# Designing a minibinder for a putative anti-sigma factor

A tryptophan sits on a helix at one side of this binding site, next to a beta strand whose backbone is open to pairing. The site belongs to a putative anti-sigma B factor from Roseovarius, and the sequence may cover only one domain of that protein.

Target sequence: MTDQSDPIGFALALRANPLAVRTALADTRGWLASRRLTEAFCSTVEIAVAEALNNVVEHAYYRRREAGFSLVARPFGDILYIEIRDKGHAMPDHRLPDTPPPEPGEDRASLPEGGFGWHLIRSLADTLTYRREGEENCLILGFTISPETRLPRDG

Starting binder, 64 residues: MELVEVEVYIAEVGKTVSVIVPYDPDNPYVTVEVEAGGLTFELTLEIEKDEDRTKVFYNARRLN

A model of the two together, with the target as the first chain:
């Protein structure tokens, strides 16, 4: 990282390619590391973002030639917002699935592998909002920042 | 001169703003004014671009 005055926000736009999710995660991880946040907090954000991006690729790139996505991250007050946009297919009824979590001991073989992802995101992110705006899906994740999730500053 | 489109989120107005700015890999810093939600912001951008991705670090400072 070259900016000692640390830009407040981070924005990323990618064209569709087989490595797009991996590239986006690496760039996001790099930005998070510059924010002086604990490793546990960064891991929580990374896992939620990874699952969100995998959902975007699975749903948005299906049958779309101009597939791509953008990611914007910006801390504002005590909340880190991550906004992910794509121009793929809208979610049914313009809403995220509301699948309940499996019960402890429930047969995991009965769950679709992709259906578990939204539950994981909801368990990791403090807020999760989805909107369809024109031809774009907009997904916003919020993560609370506290003194316990910040590392000491350089002095 | 290469032009790039950059989308950034301005939380103060809850909106994503798109701007087209010049990109120079030898001096990848851009300052631009944008209007959103009836307010004016100064965007300071640091842009890193390759063939498949555009990465931007940014600050948005309210001017009014």
């Amino acid at each position: 990282m070259t900016d000692q005055s640390d830009p407040i926000g981070f924005a990323l736009a990618l064209r569709a390619n087989p490595l797009a999710v991996r590239t986006a995660l690496a760039d996001t991880r790099g930005w998070l590391a510059s924010r002086r946040l604990t490793e546990a907090f960064c891991s929580t954000v990374e896992i939620a973002v990874a699952e969100a991006l995998n959902n975007v690729v699975e749903h948005a790139y299906y049958r779309r030639r101009e597939a791509g996505f953008s990611l914007v991250a910006r801390p504002f007050g005590d909340i880190l917002y991550i906004e992910i946009r794509d121009k793929g297919h809208a979610m049914p009824d313009h809403r995220l699935p509301d699948t309940p979590p499996p019960e402890p001991g429930e047969d995991r073989a009965s769950l679709p592998e992709g259906g578990f992802g939204w539950h994981l995101i909801r368990s990791l992110a403090d807020t999760l909002t989805y909107r369809r705006e024109g031809e774009e899906n907009c997904l916003i994740l919020g993560f609370t920042i506290s003194p316990e999730t910040r590392l000491p500053r350089d002095g | 001169m290469e032009l790039v489109e950059v989308e950034v989120y301005i939380a103060e107005v809850g909106k994503t703003v798109s701007v087209i700015v010049p990109y120079d890999p030898d001096n990848p810093y851009v300052t631009v004014e944008v209007e959103a939600g009836g307010l004016t912001f100064e965007l300071t951008l640091e842009i890193e671009k390759d063939e498949d991705r555009t990465k931007v670090f940014y600050n948005a400072r309210r001017l009014n």

All structures and binding changes here come from computer prediction, and none has been measured at the bench.

At the start, the binder's fifth strand pairs with the target strand running from G9 to R15, and binder F57 rests against target F10 and the tryptophan, W31. Each trial makes one substitution in the running best, which begins as this starting design.

## T54F

Q: What happens when threonine 54, in the binder's fifth strand, becomes phenylalanine?

A: The design is predicted to bind more weakly. Either residue forms a backbone hydrogen bond with target A13, and the added ring finds no steady packing partner. Elsewhere, binder R53 gains contact with target T23, but binder Y58 loses target A11 and binder A60 loses its hydrogen bond to target R74. The bulk may disturb the fit farther along the strand. T54 stays.

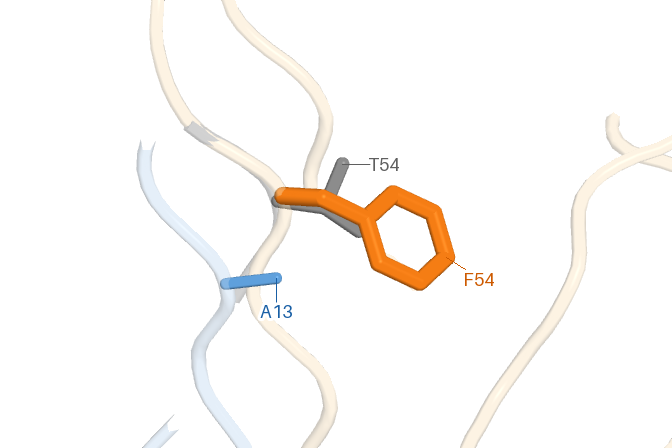
T54F beside target A13, with the old side chain in gray, the new one in orange and target residues in blue. In every panel, a dashed line is a polar contact in that particular model; the text counts only contacts that most of the models share.

## E46R

Q: Does reversing a charge in the binder's fourth strand, with E46R, make a difference?

A: Computed binding is about the same. Neither side chain touches the target steadily, which probably explains why the charge matters so little. Contacts appear elsewhere, including binder E7 with target S70, but bring no clear benefit. The substitution is dropped.

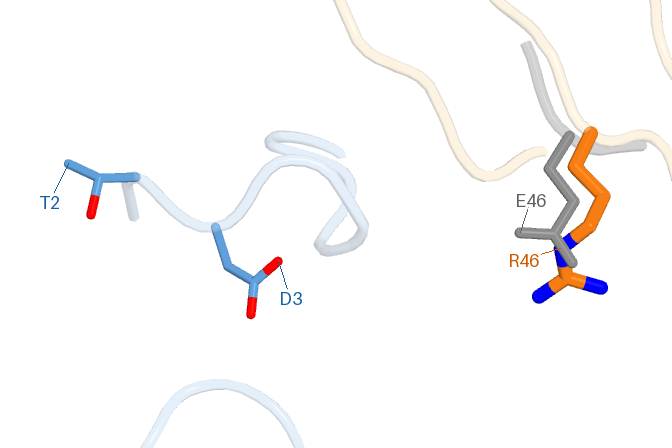
E46R shown with target T2 and D3.

## E12S

Q: What comes of shortening glutamate 12, in a binder loop, to serine?

A: The predicted effect is neutral. E12 forms a salt bridge with target R74, whereas serine has no steady contact, and the hydrogen bond from binder A60 to R74 also goes. A salt bridge on a loop can be worth little, perhaps because water solvates the separated charges about as well. The running best keeps E12.

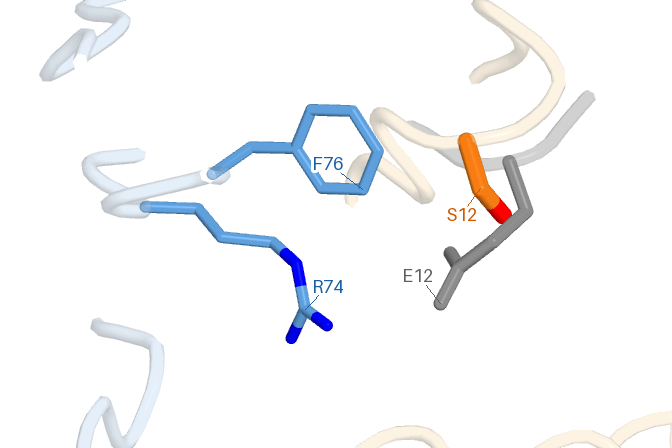
E12S shown with target R74 and F76.

## A60E

Q: Suppose alanine 60, toward the end of the binder's fifth strand, becomes glutamate. What follows?

A: The design is predicted to bind far more tightly. Alanine offers just a backbone hydrogen bond to target R74. Glutamate forms a salt bridge with that arginine and lies against target I8. Binder Y9 and A11 now also pack against R74, and binder E7 hydrogen-bonds to target S70. The glutamate plausibly anchors this end of the strand while holding R74 where other residues can gather around it. A60E enters the running best.

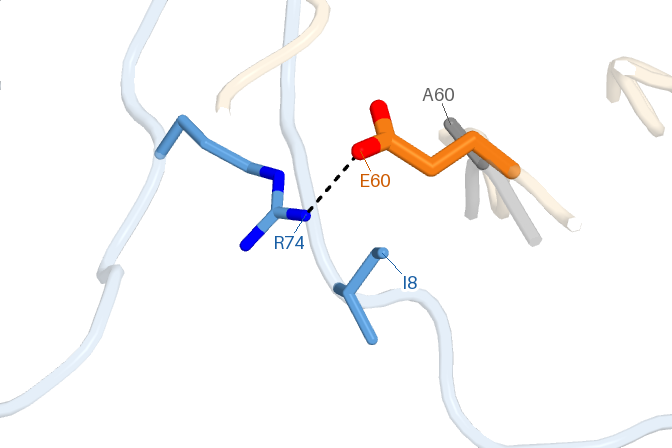
A60E shown with target I8 and R74.

## Y58F

Q: How does the binder fare when Y58F removes a hydroxyl from its fifth strand?

A: Computed binding goes down. Phenylalanine keeps the backbone hydrogen bonds to target I8 and G9 and the packing against G9, F10, V72 and R74, and even adds target A11. Nearby, binder Y9 loses R74, while binder E60 trades packing on I8 for packing on R74. The hydroxyl has no identified partner, so the contacts do not clearly explain the decline. Tyrosine remains.

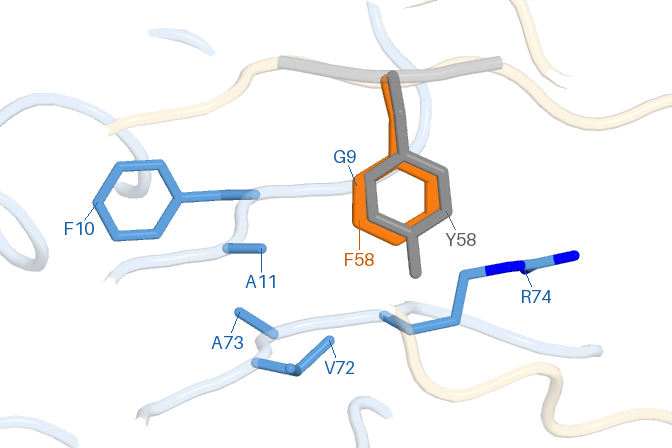
Y58F among target G9, F10, A11, V72, A73 and R74.

## K55D

Q: What if lysine 55, in the middle of the binder's fifth strand, becomes aspartate?

A: The predicted effect is strongly negative. Lysine runs its hydrocarbon stem along target F10 and L12 and ends in a salt bridge with target D27. Aspartate keeps F10, loses L12 and places a negative charge near D27. Binder E60 also slips off target I8. Turning attraction into repulsion is the likely cost, though lost packing could contribute. K55 is retained.

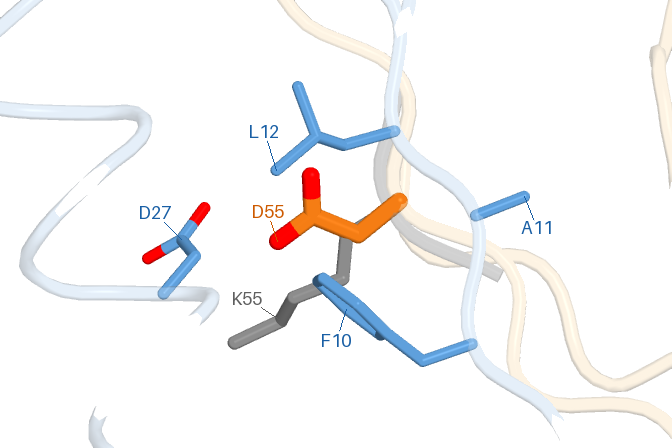
K55D shown with target F10, A11, L12 and D27.

## E60F

Q: How does phenylalanine compare with glutamate at binder position 60?

A: The variant is predicted to bind more weakly. The ring still touches target I8 but cannot form the salt bridge with R74. Binder Y9 also loses target V72, and binder E51 loses a backbone hydrogen bond to target R15. Hydrophobic contact alone appears unable to replace the charge pair, and E60 stays.

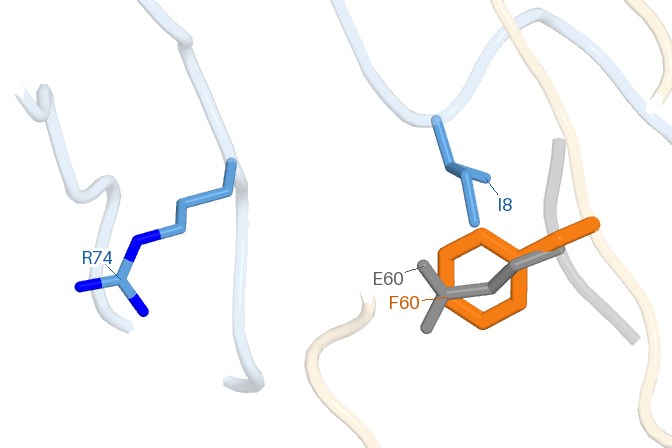
E60F shown with target I8 and R74.

## E60K

Q: And what does lysine do at that same binder position?

A: Computed binding goes down relative to glutamate. Lysine holds neither target I8 nor R74, and its positive charge is presumably a poor match for the arginine. Binder Y9, A11 and E51 lose their respective contacts with target V72, R74 and R15. The running best is unchanged.

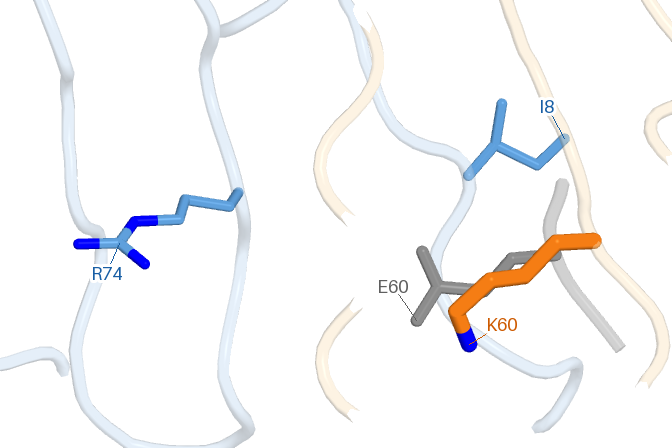
E60K shown with target I8 and R74.

## R53L

Q: What results from replacing arginine 53, early in the binder's fifth strand, with leucine?

A: The predicted effect is negative. Arginine packs against target L14 and D27 and forms a salt bridge with D27, while leucine keeps only L14. Binder K55 also loses target L12, and binder E51 loses target R15. The inference is that this position benefits from a charged tip as well as a nonpolar stem. R53 is kept.

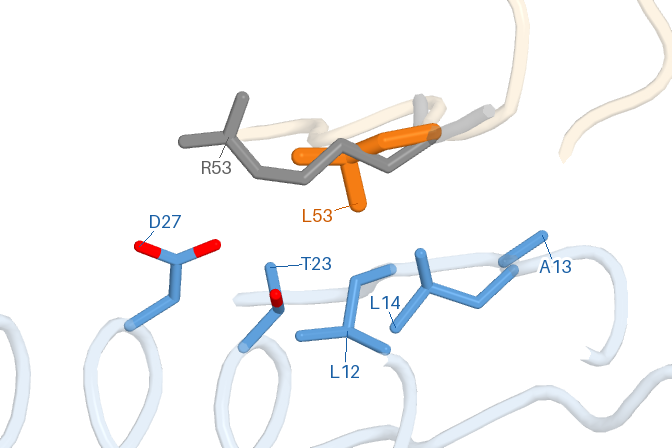
R53L among target L12, A13, L14, T23 and D27.

## K55E

Q: Back at binder position 55, how does glutamate, one carbon longer than aspartate, perform?

A: It is predicted to bind much more weakly than the lysine version. Glutamate preserves packing with both target F10 and L12, yet sets its negative charge near D27. Binder E51 and E60 lose their contacts with target R15 and I8, respectively. Both acids fare badly whether or not L12 is reached, which points to charge as the main cause. Lysine stays.

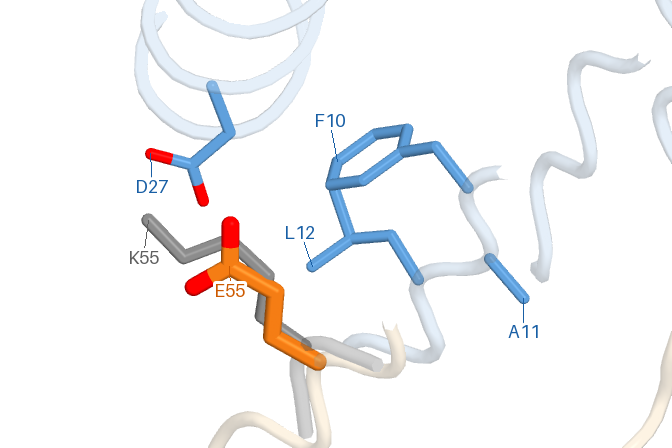
K55E shown with target F10, A11, L12 and D27.

## Y58E

Q: What happens if the binder's tyrosine 58 becomes glutamate?

A: Computed binding goes down sharply. The model no longer places the binder reliably, so glutamate's contacts cannot be described. Tyrosine spans target G9, F10, V72 and R74, and a smaller, charged side chain probably covers this largely nonpolar patch poorly. The milder decline with phenylalanine is consistent with an important role for the ring. Y58 is retained.

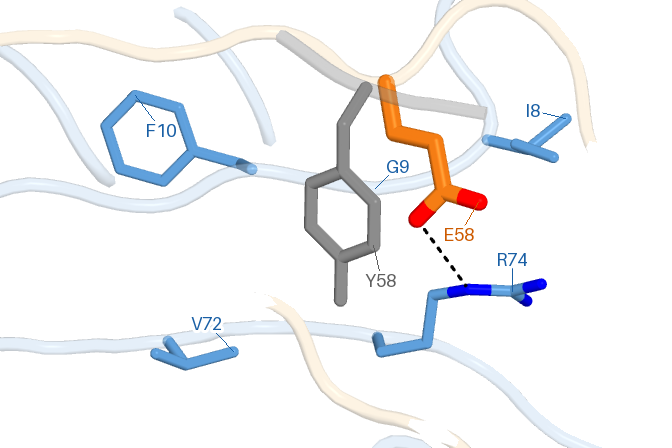
Y58E shown with target I8, G9, F10, V72 and R74.

## E51M

Q: What does methionine do in place of glutamate 51, in the loop before the binder's fifth strand?

A: Predicted binding is essentially unchanged. Both residues hydrogen-bond to target R15 through their backbone, which likely makes the side chain's identity unimportant. Binder E60 loses its packing against target I8 without an evident penalty. The substitution is not carried forward.

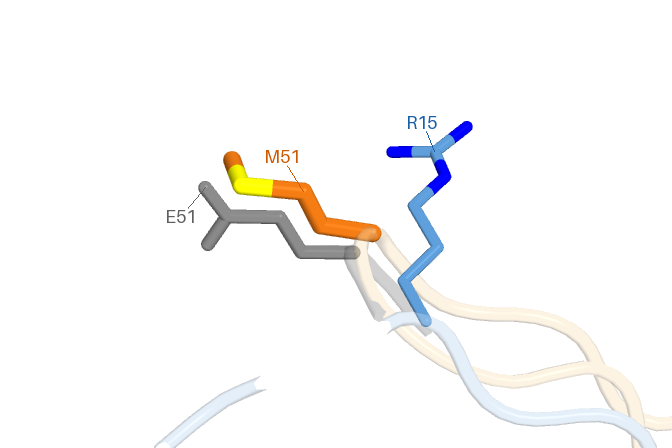
E51M beside target R15.

## E60S

Q: How does a small polar residue, serine, fare at binder position 60?

A: The predicted effect is large and negative. Serine has no steady target contact, giving up both the I8 packing and the R74 salt bridge. Alanine, phenylalanine, lysine and serine all trail glutamate, suggesting that its reach and negative charge suit this spot. The contacts do not explain why serine costs more than lysine. E60 remains.

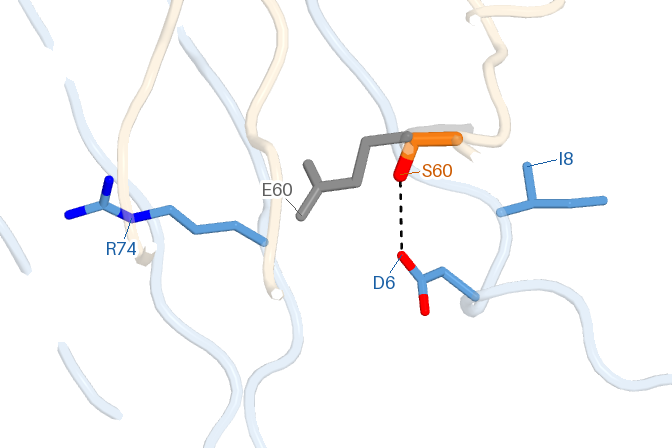
E60S shown with target D6, I8 and R74.

## E7R

Q: What follows from a charge reversal in the binder's first strand, E7R?

A: The design is predicted to bind more tightly. Glutamate hydrogen-bonds to target S70 but sits near the like-charged target E136. Arginine gives up that hydrogen bond and forms a salt bridge with E136. It also approaches the positive target R85, but pairing with E136 seems to outweigh that drawback. E7R joins A60E in the running best.

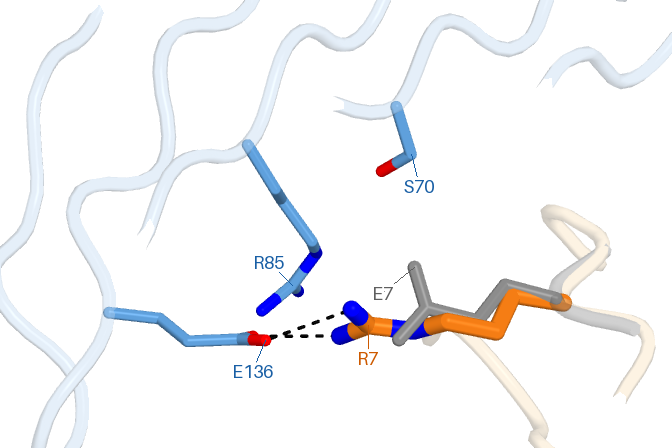
E7R shown with target S70, R85 and E136.

## Y9L

Q: Farther along the binder's first strand, what if tyrosine 9 becomes leucine?

A: Computed binding goes up. Tyrosine touches target V72, R74 and Y81, whereas leucine retains only R74. A compact side chain may fit more comfortably here, but the contacts alone do not account for the gain. Y9L is carried forward.

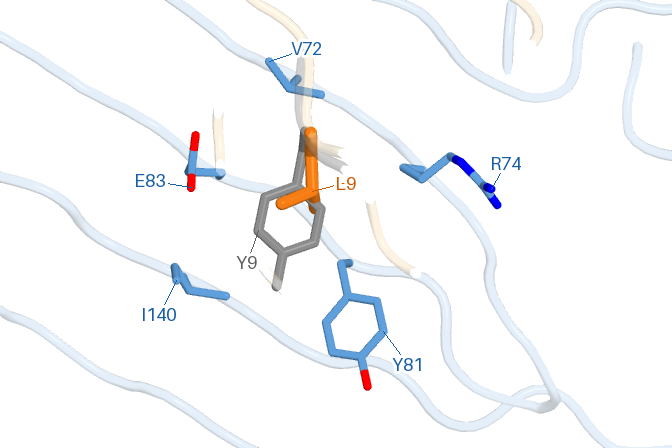
Y9L among target V72, R74, Y81, E83 and I140.

## F57Y

Q: Does adding a hydroxyl to the binder's fifth strand, with F57Y, change anything?

A: The predicted effect is negligible. Both rings lie against target P7, F10 and W31, and the hydroxyl gains no steady partner. The shared aromatic ring apparently does the work, and the running best keeps F57.

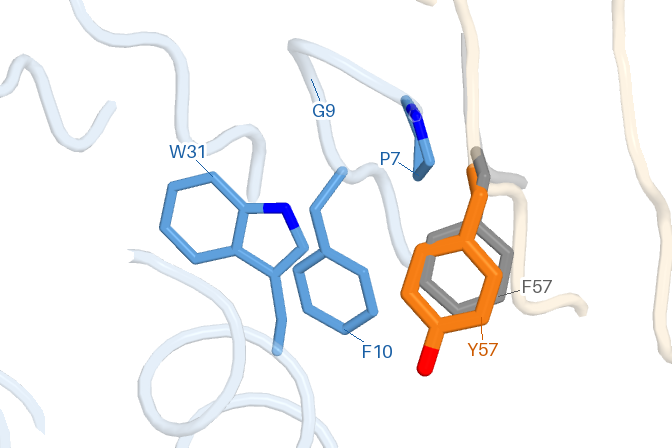
F57Y shown with target P7, G9, F10 and W31.

## The resulting design

The best design overall carries E7R, Y9L and A60E. It is predicted to bind far more tightly than the starting design, and its interface is modelled with confidence.

Final sequence: MELVEVRVLIAEVGKTVSVIVPYDPDNPYVTVEVEAGGLTFELTLEIEKDEDRTKVFYNERRLN

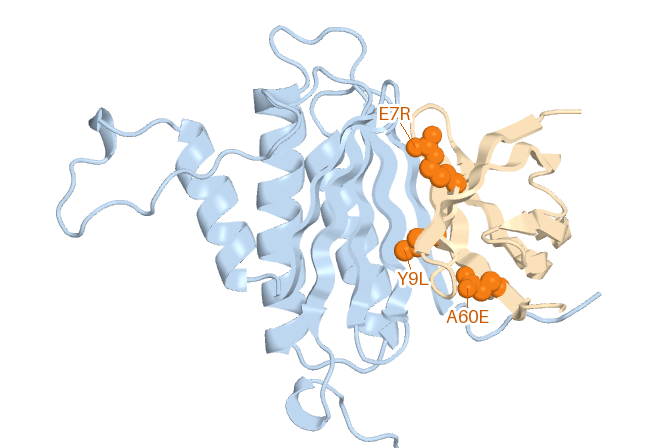
The whole final complex, with the target in pale blue, the binder in pale orange and the side chains that differ from the start as orange spheres.

## What this target wants from a binder

The predictions favor a binder strand that pairs with the target from I8 to R15, using the backbone of binder D52, T54, V56 and Y58. Along it, they favor long positive side chains at binder 53 and 55 facing target D27, and glutamate at 60 reaching target R74 and I8. Binder 57 accepts either phenylalanine or tyrosine against target F10 and W31, while 58 does best with tyrosine over target G9, F10, V72 and R74.

In the binder's first strand, the predictions prefer arginine at 7, opposite target E136, and leucine over tyrosine at 9. The substitutions tried at binder 12, 46 and 51 make little computed difference. They argue most strongly against acids at 55, glutamate at 58 and serine at 60, and also against phenylalanine at 54 or giving up the charge pairs at 53 and 60.